User: How can a binder cover a site where exposed hydrophobic and aromatic side chains lie beside charged ones? The target is a DUF3081 domain-containing protein from Vibrio, and the design is a 69-residue minibinder.

Target: MRKHRLVTRDFLRIFDLVSTQGTNTEGVRELSGIRAWNDYDGYTCWLSYKDLDVTLMFHGNLEVRCEHDDTMNEFYALCESMSLVDSSAE

Starting design: NEDEVDYLASHMARKFRRKIKGRKLSPDEVGQIAIQTALEVIEEEELDDEEFVQRILEEYFSIVEEILQ

Modelled complex:
């Protein structure tokens, strides 16, 4: 089982794609099941996919919360299929 | 290289500042410009070292927050 870590560049690429091409419903953009939105009182960006939640705080690193490992694997495979993340060399 | 991190983060921040200068932008629009500017520089400079890029982005977004205060 490989260790996967979403890095800030990947987050930004995914967030940008979903925000520019996703369907907007009350400030939440959605593309291929990935949802993206911002919080207004801070520089916090959110992505969600099923039970996976990813938060980027401009002061800090990414925070990832996911109840099921299968969801994380699905998410990364989806992003690779959209050419938003590099294939792992490992 | 800390000097290169500082240089590239400052470069991104200067581009960001120029793009928002004199514009009436919503917070959402400003955030999108900040993100798009970072991606633009990463591509232009052909930055592919994940740890190096991570450090640049952390510094850059700290500067962005100061600009927007």
């Amino acid at each position: 089982m490989r260790k996967h870590r979403l890095v800030t560049r990947d987050f930004l690429r995914i967030f940008d794609l979903v925000s520019t091409q996703g369907t907007n419903t009350e400030g939440v953009r959605e593309l291929s099941g990935i949802r993206a939105w911002n919080d207004y009182d801070g520089y916090t960006c959110w992505l969600s996919y099923k039970d996976l939640d990813v938060t980027l705080m401009f002061h800090g690193n990414l925070e990832v919360r996911c109840e099921h490992d299968d969801t994380m694997n699905e998410f990364y495979a989806l992003c690779e299929s959209m050419s938003l993340v590099d294939s792992s060399a490992e | 290289n800390e000097d290169e991190v500082d240089y590239l983060a400052s470069h991104m921040a200067r581009k960001f500042r120029r793009k928002i200068k004199g514009r009436k932008l919503s917070p959402d629009e400003v955030g999108q410009i900040a993100i798009q500017t970072a991606l633009e520089v990463i591509e232009e400079e052909e930055l592919d070292d994940e740890e190096f890029v991570q450090r640049i982005l952390e510094e850059y977004f700290s500067i962005v927050e100061e600009i927007l205060q």

Expert: It has to bury nonpolar surface while leaving polar groups with partners or water. All structures and binding effects discussed here are computed rather than measured.

User: The first trial is Q54→N. In the binder's helix 3, Q54 hydrogen-bonds to the side chain and backbone of target T8. What happens?

Expert: It ranks about level with the start, which remains the working design. Asparagine keeps only the side-chain bond, suggesting that the backbone bond adds little.

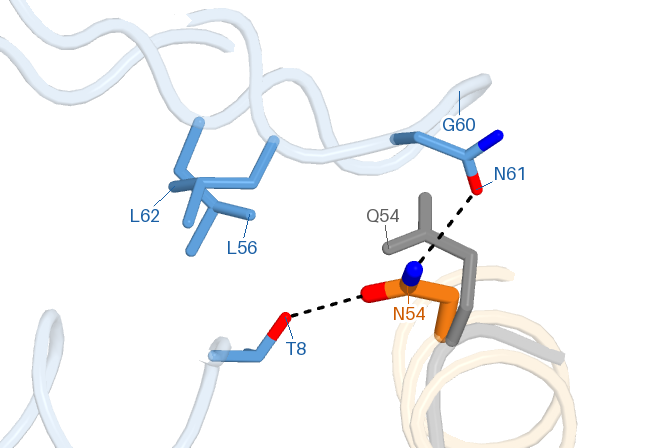
Q54→N near target T8 and G60, with the old side chain gray, the new one orange and target residues blue. Each close-up shows one of several predicted models, with close polar atoms joined by dashes; only those that persist from model to model count as bonds in the text.

User: What about D48→E, at a loop residue that grazes target R9?

Expert: Predicted binding is essentially unchanged, so D48 stays. Glutamate has the same charge and still only brushes that arginine.

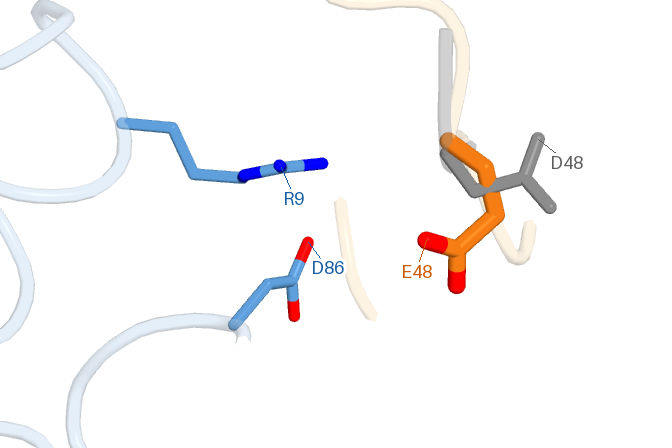
D48→E with target R9 and D86.

User: And Q54→L, replacing the glutamine bonded to target T8?

Expert: This is predicted to bind better and becomes the working design. Leucine rests against target T8, and binder E58 now meets target H59. Nonpolar contact may be worth more here than hydrogen bonds that compete with water.

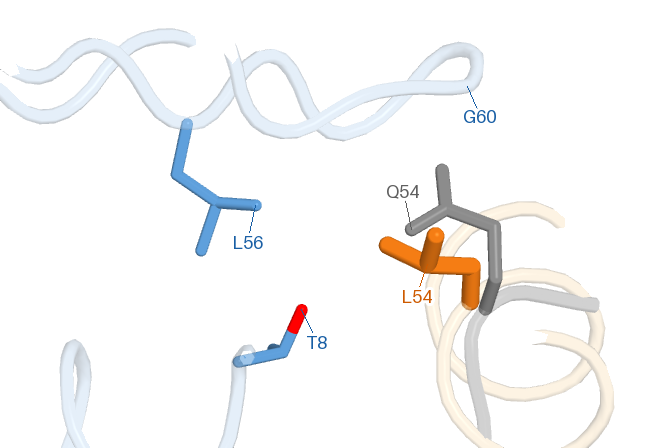
Q54→L beside target T8, L56 and G60.

User: Next is G31→I/Q36→R/E58→D. In helix 2, G31 and Q36 scarcely reach target N38 and D16, respectively. In helix 3, E58 lies against target H59.

Expert: The combination ranks higher, and all three mutations carry forward. I31 covers target N38, Y40 and F58, R36 forms a salt bridge with target D16, and D58 hydrogen-bonds to target H59. Binder D28 and E65 also gain hydrogen bonds. Filling the space beside glycine and pairing charges both plausibly help, though their effects cannot be separated.

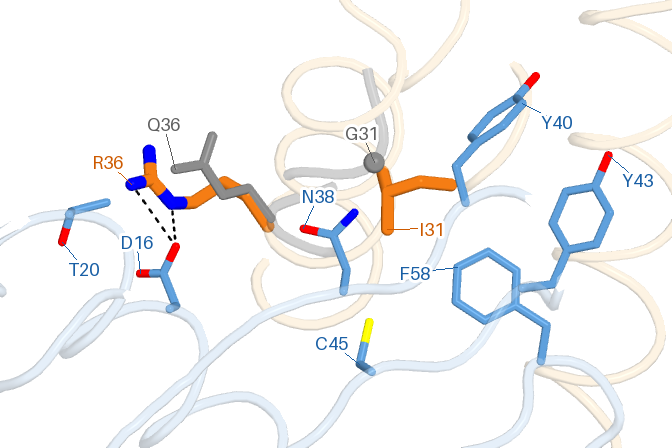
G31→I/Q36→R with target D16, N38, Y40 and F58.

User: How does I35→V/R36→L/L54→F fare? I35, in helix 2, sits against target L12, F15 and C45, R36 pairs with target D16, and L54 now touches target G60.

Expert: It is far less likely to bind, by the model, and is dropped. No reliable pose emerges, so there are no contacts to interpret. A smaller hydrophobe, a lost charge or a bulky ring could each contribute.

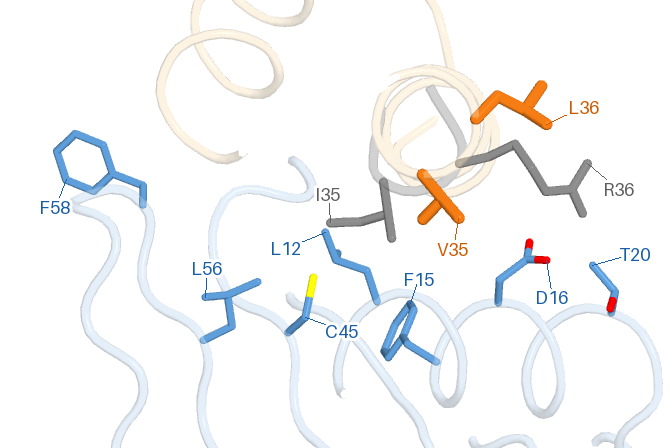
I35→V/R36→L with target L12, F15 and D16.

User: Consider I35→M/E43→Y/E65→N. I35 occupies that same patch, E43 in helix 2 pairs with target R13, and E65 in helix 3 touches target Y43 and bonds to target H59.

Expert: This scores far below the working design. M35 retains only target F15, Y43 of the binder leans on target R9 and R13 without a salt bridge, and N65 hardly reaches the target. Binder D58 also loses its hydrogen bond. The cost may be shared between poorer packing and lost polar contacts.

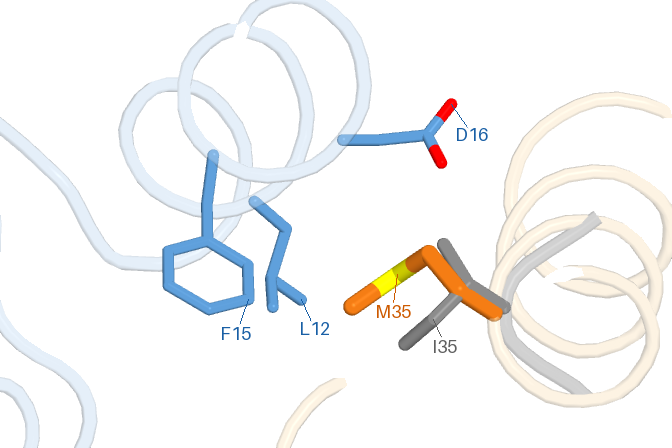
I35→M near target L12, F15 and D16.

User: What of I35→K/L54→Y/F61→L? Besides I35 on its patch and L54 on target G60, this changes F61, which meets target F58 from helix 3.

Expert: The set is expected to hurt greatly and is discarded. K35 contacts target C45 and F58 but leaves L12 and F15. Y54 bonds to the backbone of target L62, L61 touches target Y43 and F58, and binder P27 and I31 lose contacts. Placing a charge in a hydrophobic patch is a likely cost, though it is not isolated.

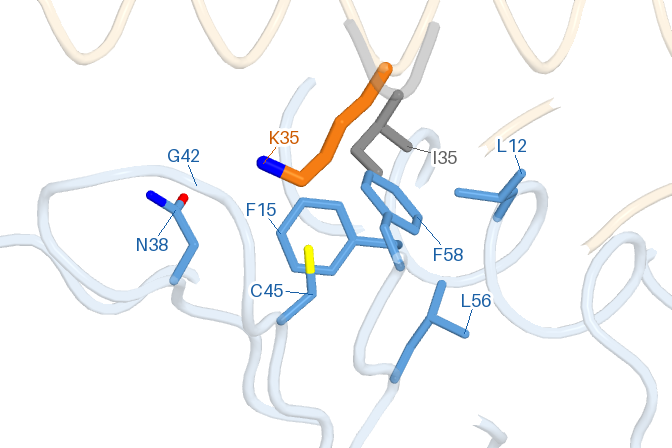
I35→K among target L12, F15, C45 and F58.

User: And F61→I alone, removing the ring that meets target F58?

Expert: The ranking hardly moves, and F61 stays. Isoleucine reaches target Y43, F58 and H59, while binder D28 and I31 give up some contact. An aromatic ring seems unnecessary here.

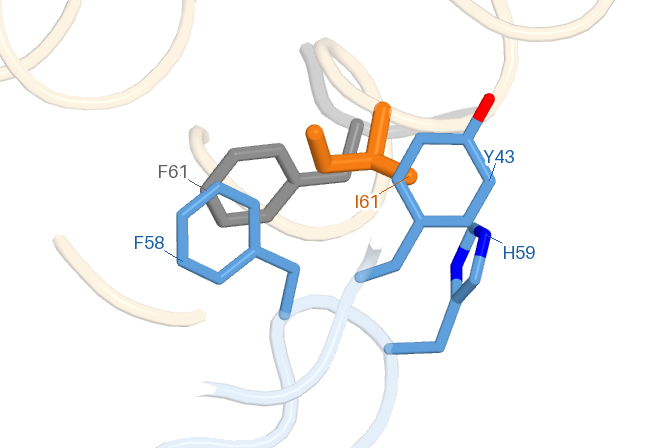
F61→I with target Y43, F58 and H59.

User: What does I31→M do, where isoleucine covers target N38, Y40 and F58?

Expert: It is predicted to bind about as well, and is not adopted. Methionine keeps target N38 and F58, which may be enough, although the D28 hydrogen bond and some R36 packing disappear from the binder.

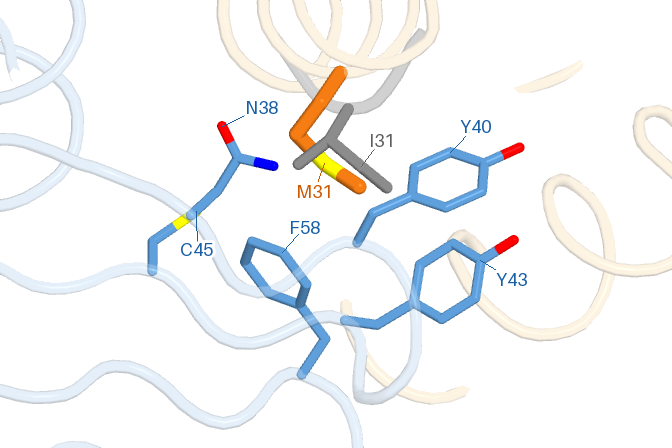
I31→M with target N38, Y40 and F58.

User: Then L39→E? This helix 2 leucine lies across target L12, R13 and D16.

Expert: It ranks far lower, so L39 remains. The binder shifts to a different pose, where glutamate has no stable contact. Losing nonpolar surface and bringing a negative charge toward target D16 probably outweigh any attraction to target R13.

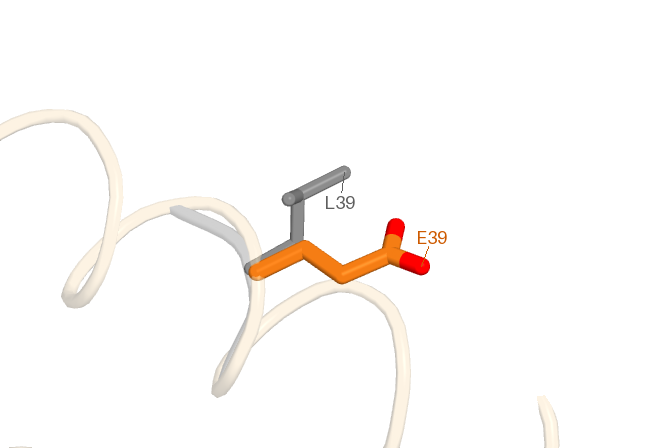
L39→E, with the old binder overlaid on the new pose.

User: How about D28→A/I35→V/E43→D, all in helix 2? D28 hydrogen-bonds to target N38, I35 contacts target L12, F15 and C45, and E43 pairs with target R13.

Expert: This is predicted to bind worse and is set aside. D43 preserves the salt bridge, but A28 loses the hydrogen bond and V35 no longer reaches target C45. New backbone hydrogen bonds elsewhere come with losses along helix 3. The shorter side chains may together fit less closely.

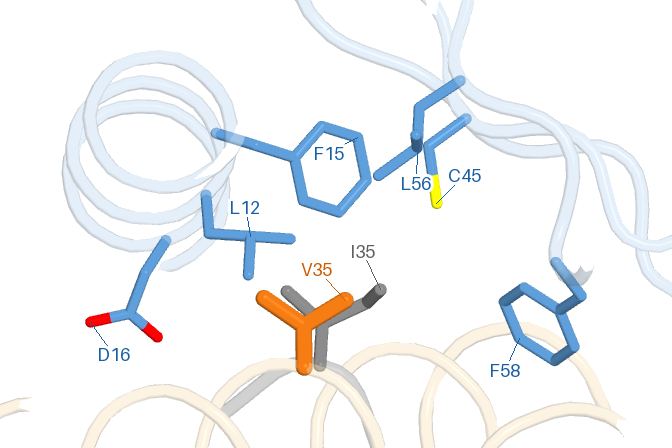
I35→V near target L12, F15 and C45.

User: What follows from D58→S/E65→Q? Both original residues hydrogen-bond to target H59, and E65 also touches target Y43.

Expert: It scores about even with the working design, which stands. S58 bonds to the backbone of target F58, and Q65 stays on target Y43, while helix 2 sheds some contacts. Neither negative charge appears essential.

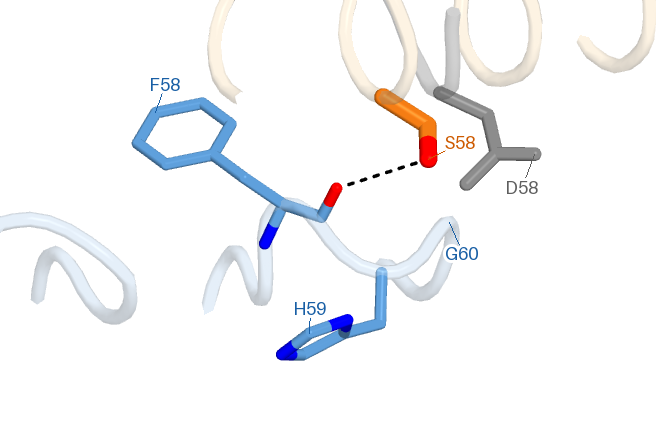
D58→S beside target F58, H59 and G60.

User: And D58→T, changing only the aspartate bonded to target H59?

Expert: It is expected neither to help nor to hurt, so D58 is retained. Threonine lies against the same histidine and bonds to its backbone, suggesting that several small polar residues suit this position.

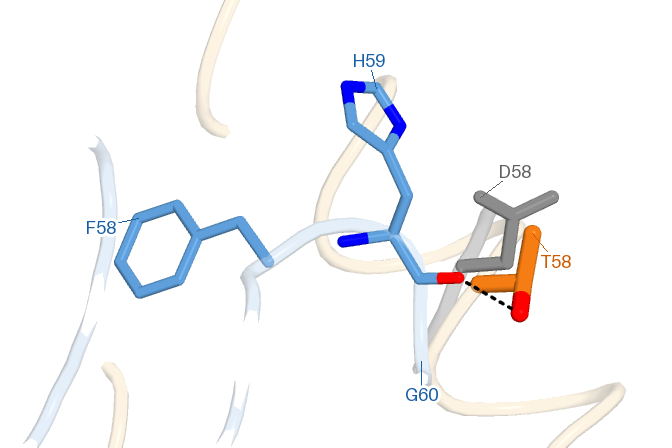
D58→T beside target F58, H59 and G60.

User: What about F61→M, again at the contact with target F58?

Expert: Its rank is much the same, leaving the working design unchanged. Methionine maintains that contact, consistent with a need for hydrophobic bulk more than a particular shape.

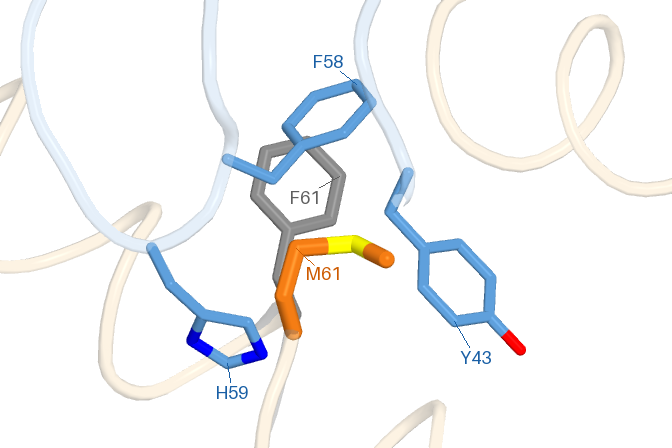
F61→M with target Y43, F58 and H59.

User: Now I42→V/E65→R. I42, in helix 2, rests on target R9, while E65 contacts target Y43 and H59.

Expert: The pair is more likely to bind, by the model, and joins the working design. V42 still touches target R9. R65 lies along target G42 and Y43 and hydrogen-bonds to the glycine's backbone, although binder D58 loses its bond to target H59. Arginine's reach may suit this loop, but neither mutation is tested alone.

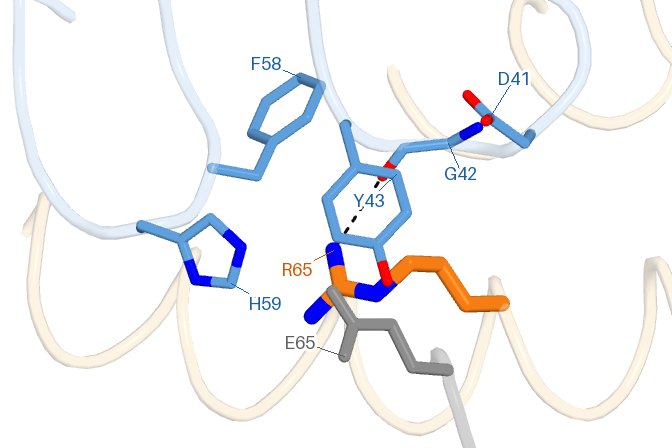
E65→R near target D41, G42 and Y43.

User: How does D28→K/F61→L compare? D28 bonds to target N38 and touches target Y40, and F61 now contacts target G42 and F58.

Expert: It ranks lower and is not kept. K28 turns to the backbone of target G27, L61 retains only target F58, and D58 gains a bond to the backbone of target H59. Since other nonpolar residues are tolerated at 61 in the earlier working design, lysine is the likelier cause, though that is unproven.

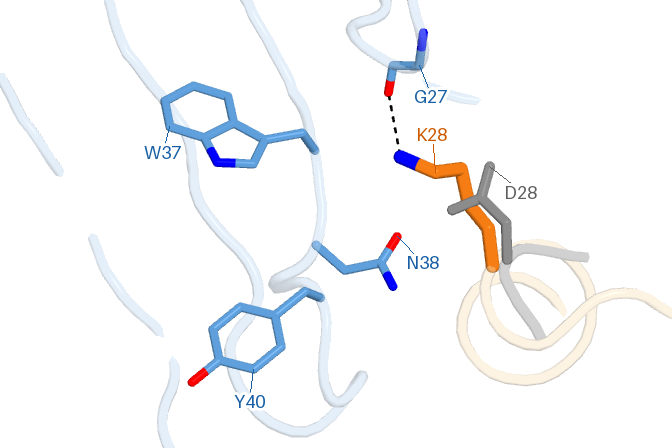
D28→K with target G27, N38 and Y40.

User: And F61→H/E66→R? F61 sits against target G42 and F58, while E66, also in helix 3, has no lasting target contact.

Expert: These mutations are expected to hurt and are left out. H61 touches target Y43 instead, and R66 makes no stable contact. Elsewhere, binder I31 and L57 gain contacts while P27, I35 and E50 lose some. Histidine may be too polar to partner target F58.

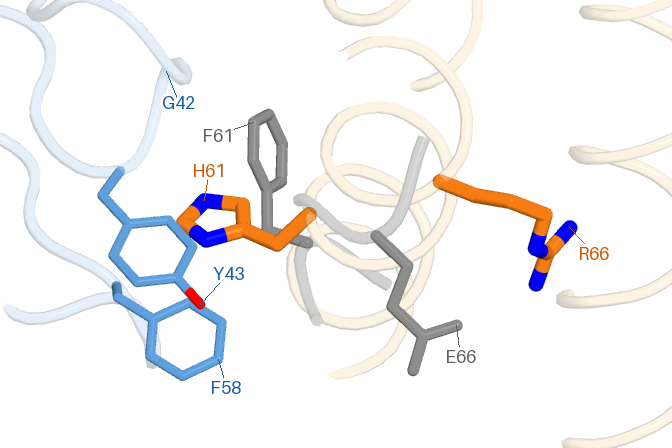
F61→H/E66→R with target G42, Y43 and F58.

User: Which design comes out best overall?

Expert: The one carrying G31→I/Q36→R/I42→V/Q54→L/E58→D/E65→R. It is predicted to bind far better than the start, with a confidently modelled interface.

Final design: NEDEVDYLASHMARKFRRKIKGRKLSPDEVIQIAIRTALEVVEEEELDDEEFVLRILDEYFSIVREILQ

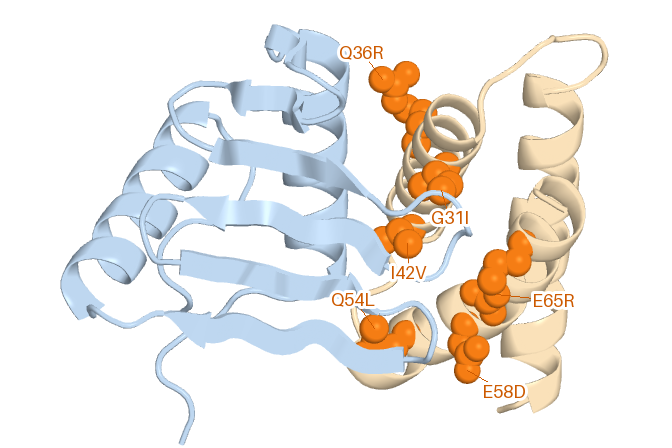
The final complex, with the target pale blue, the binder pale orange and side chains that differ from the start as orange spheres.

User: So what does this target want from a binder?

Expert: The predictions favor a hydrophobic stripe on helix 2, with I35 and L39 over target L12 and its neighbors, and isoleucine or methionine at 31 near target N38. Around it they favor polar partners: D28 for target N38, R36 for target D16 and E43 for target R13.

On helix 3, they favor leucine at 54 and a hydrophobic residue at 61 against target F58, while accepting several small polar residues at 58. R65, reaching the backbone of target G42, is favored together with V42.

They argue most directly against glutamate at 39. Replacing I35 or D28, or putting histidine at 61, also looks best avoided, although that evidence comes only from combined mutations.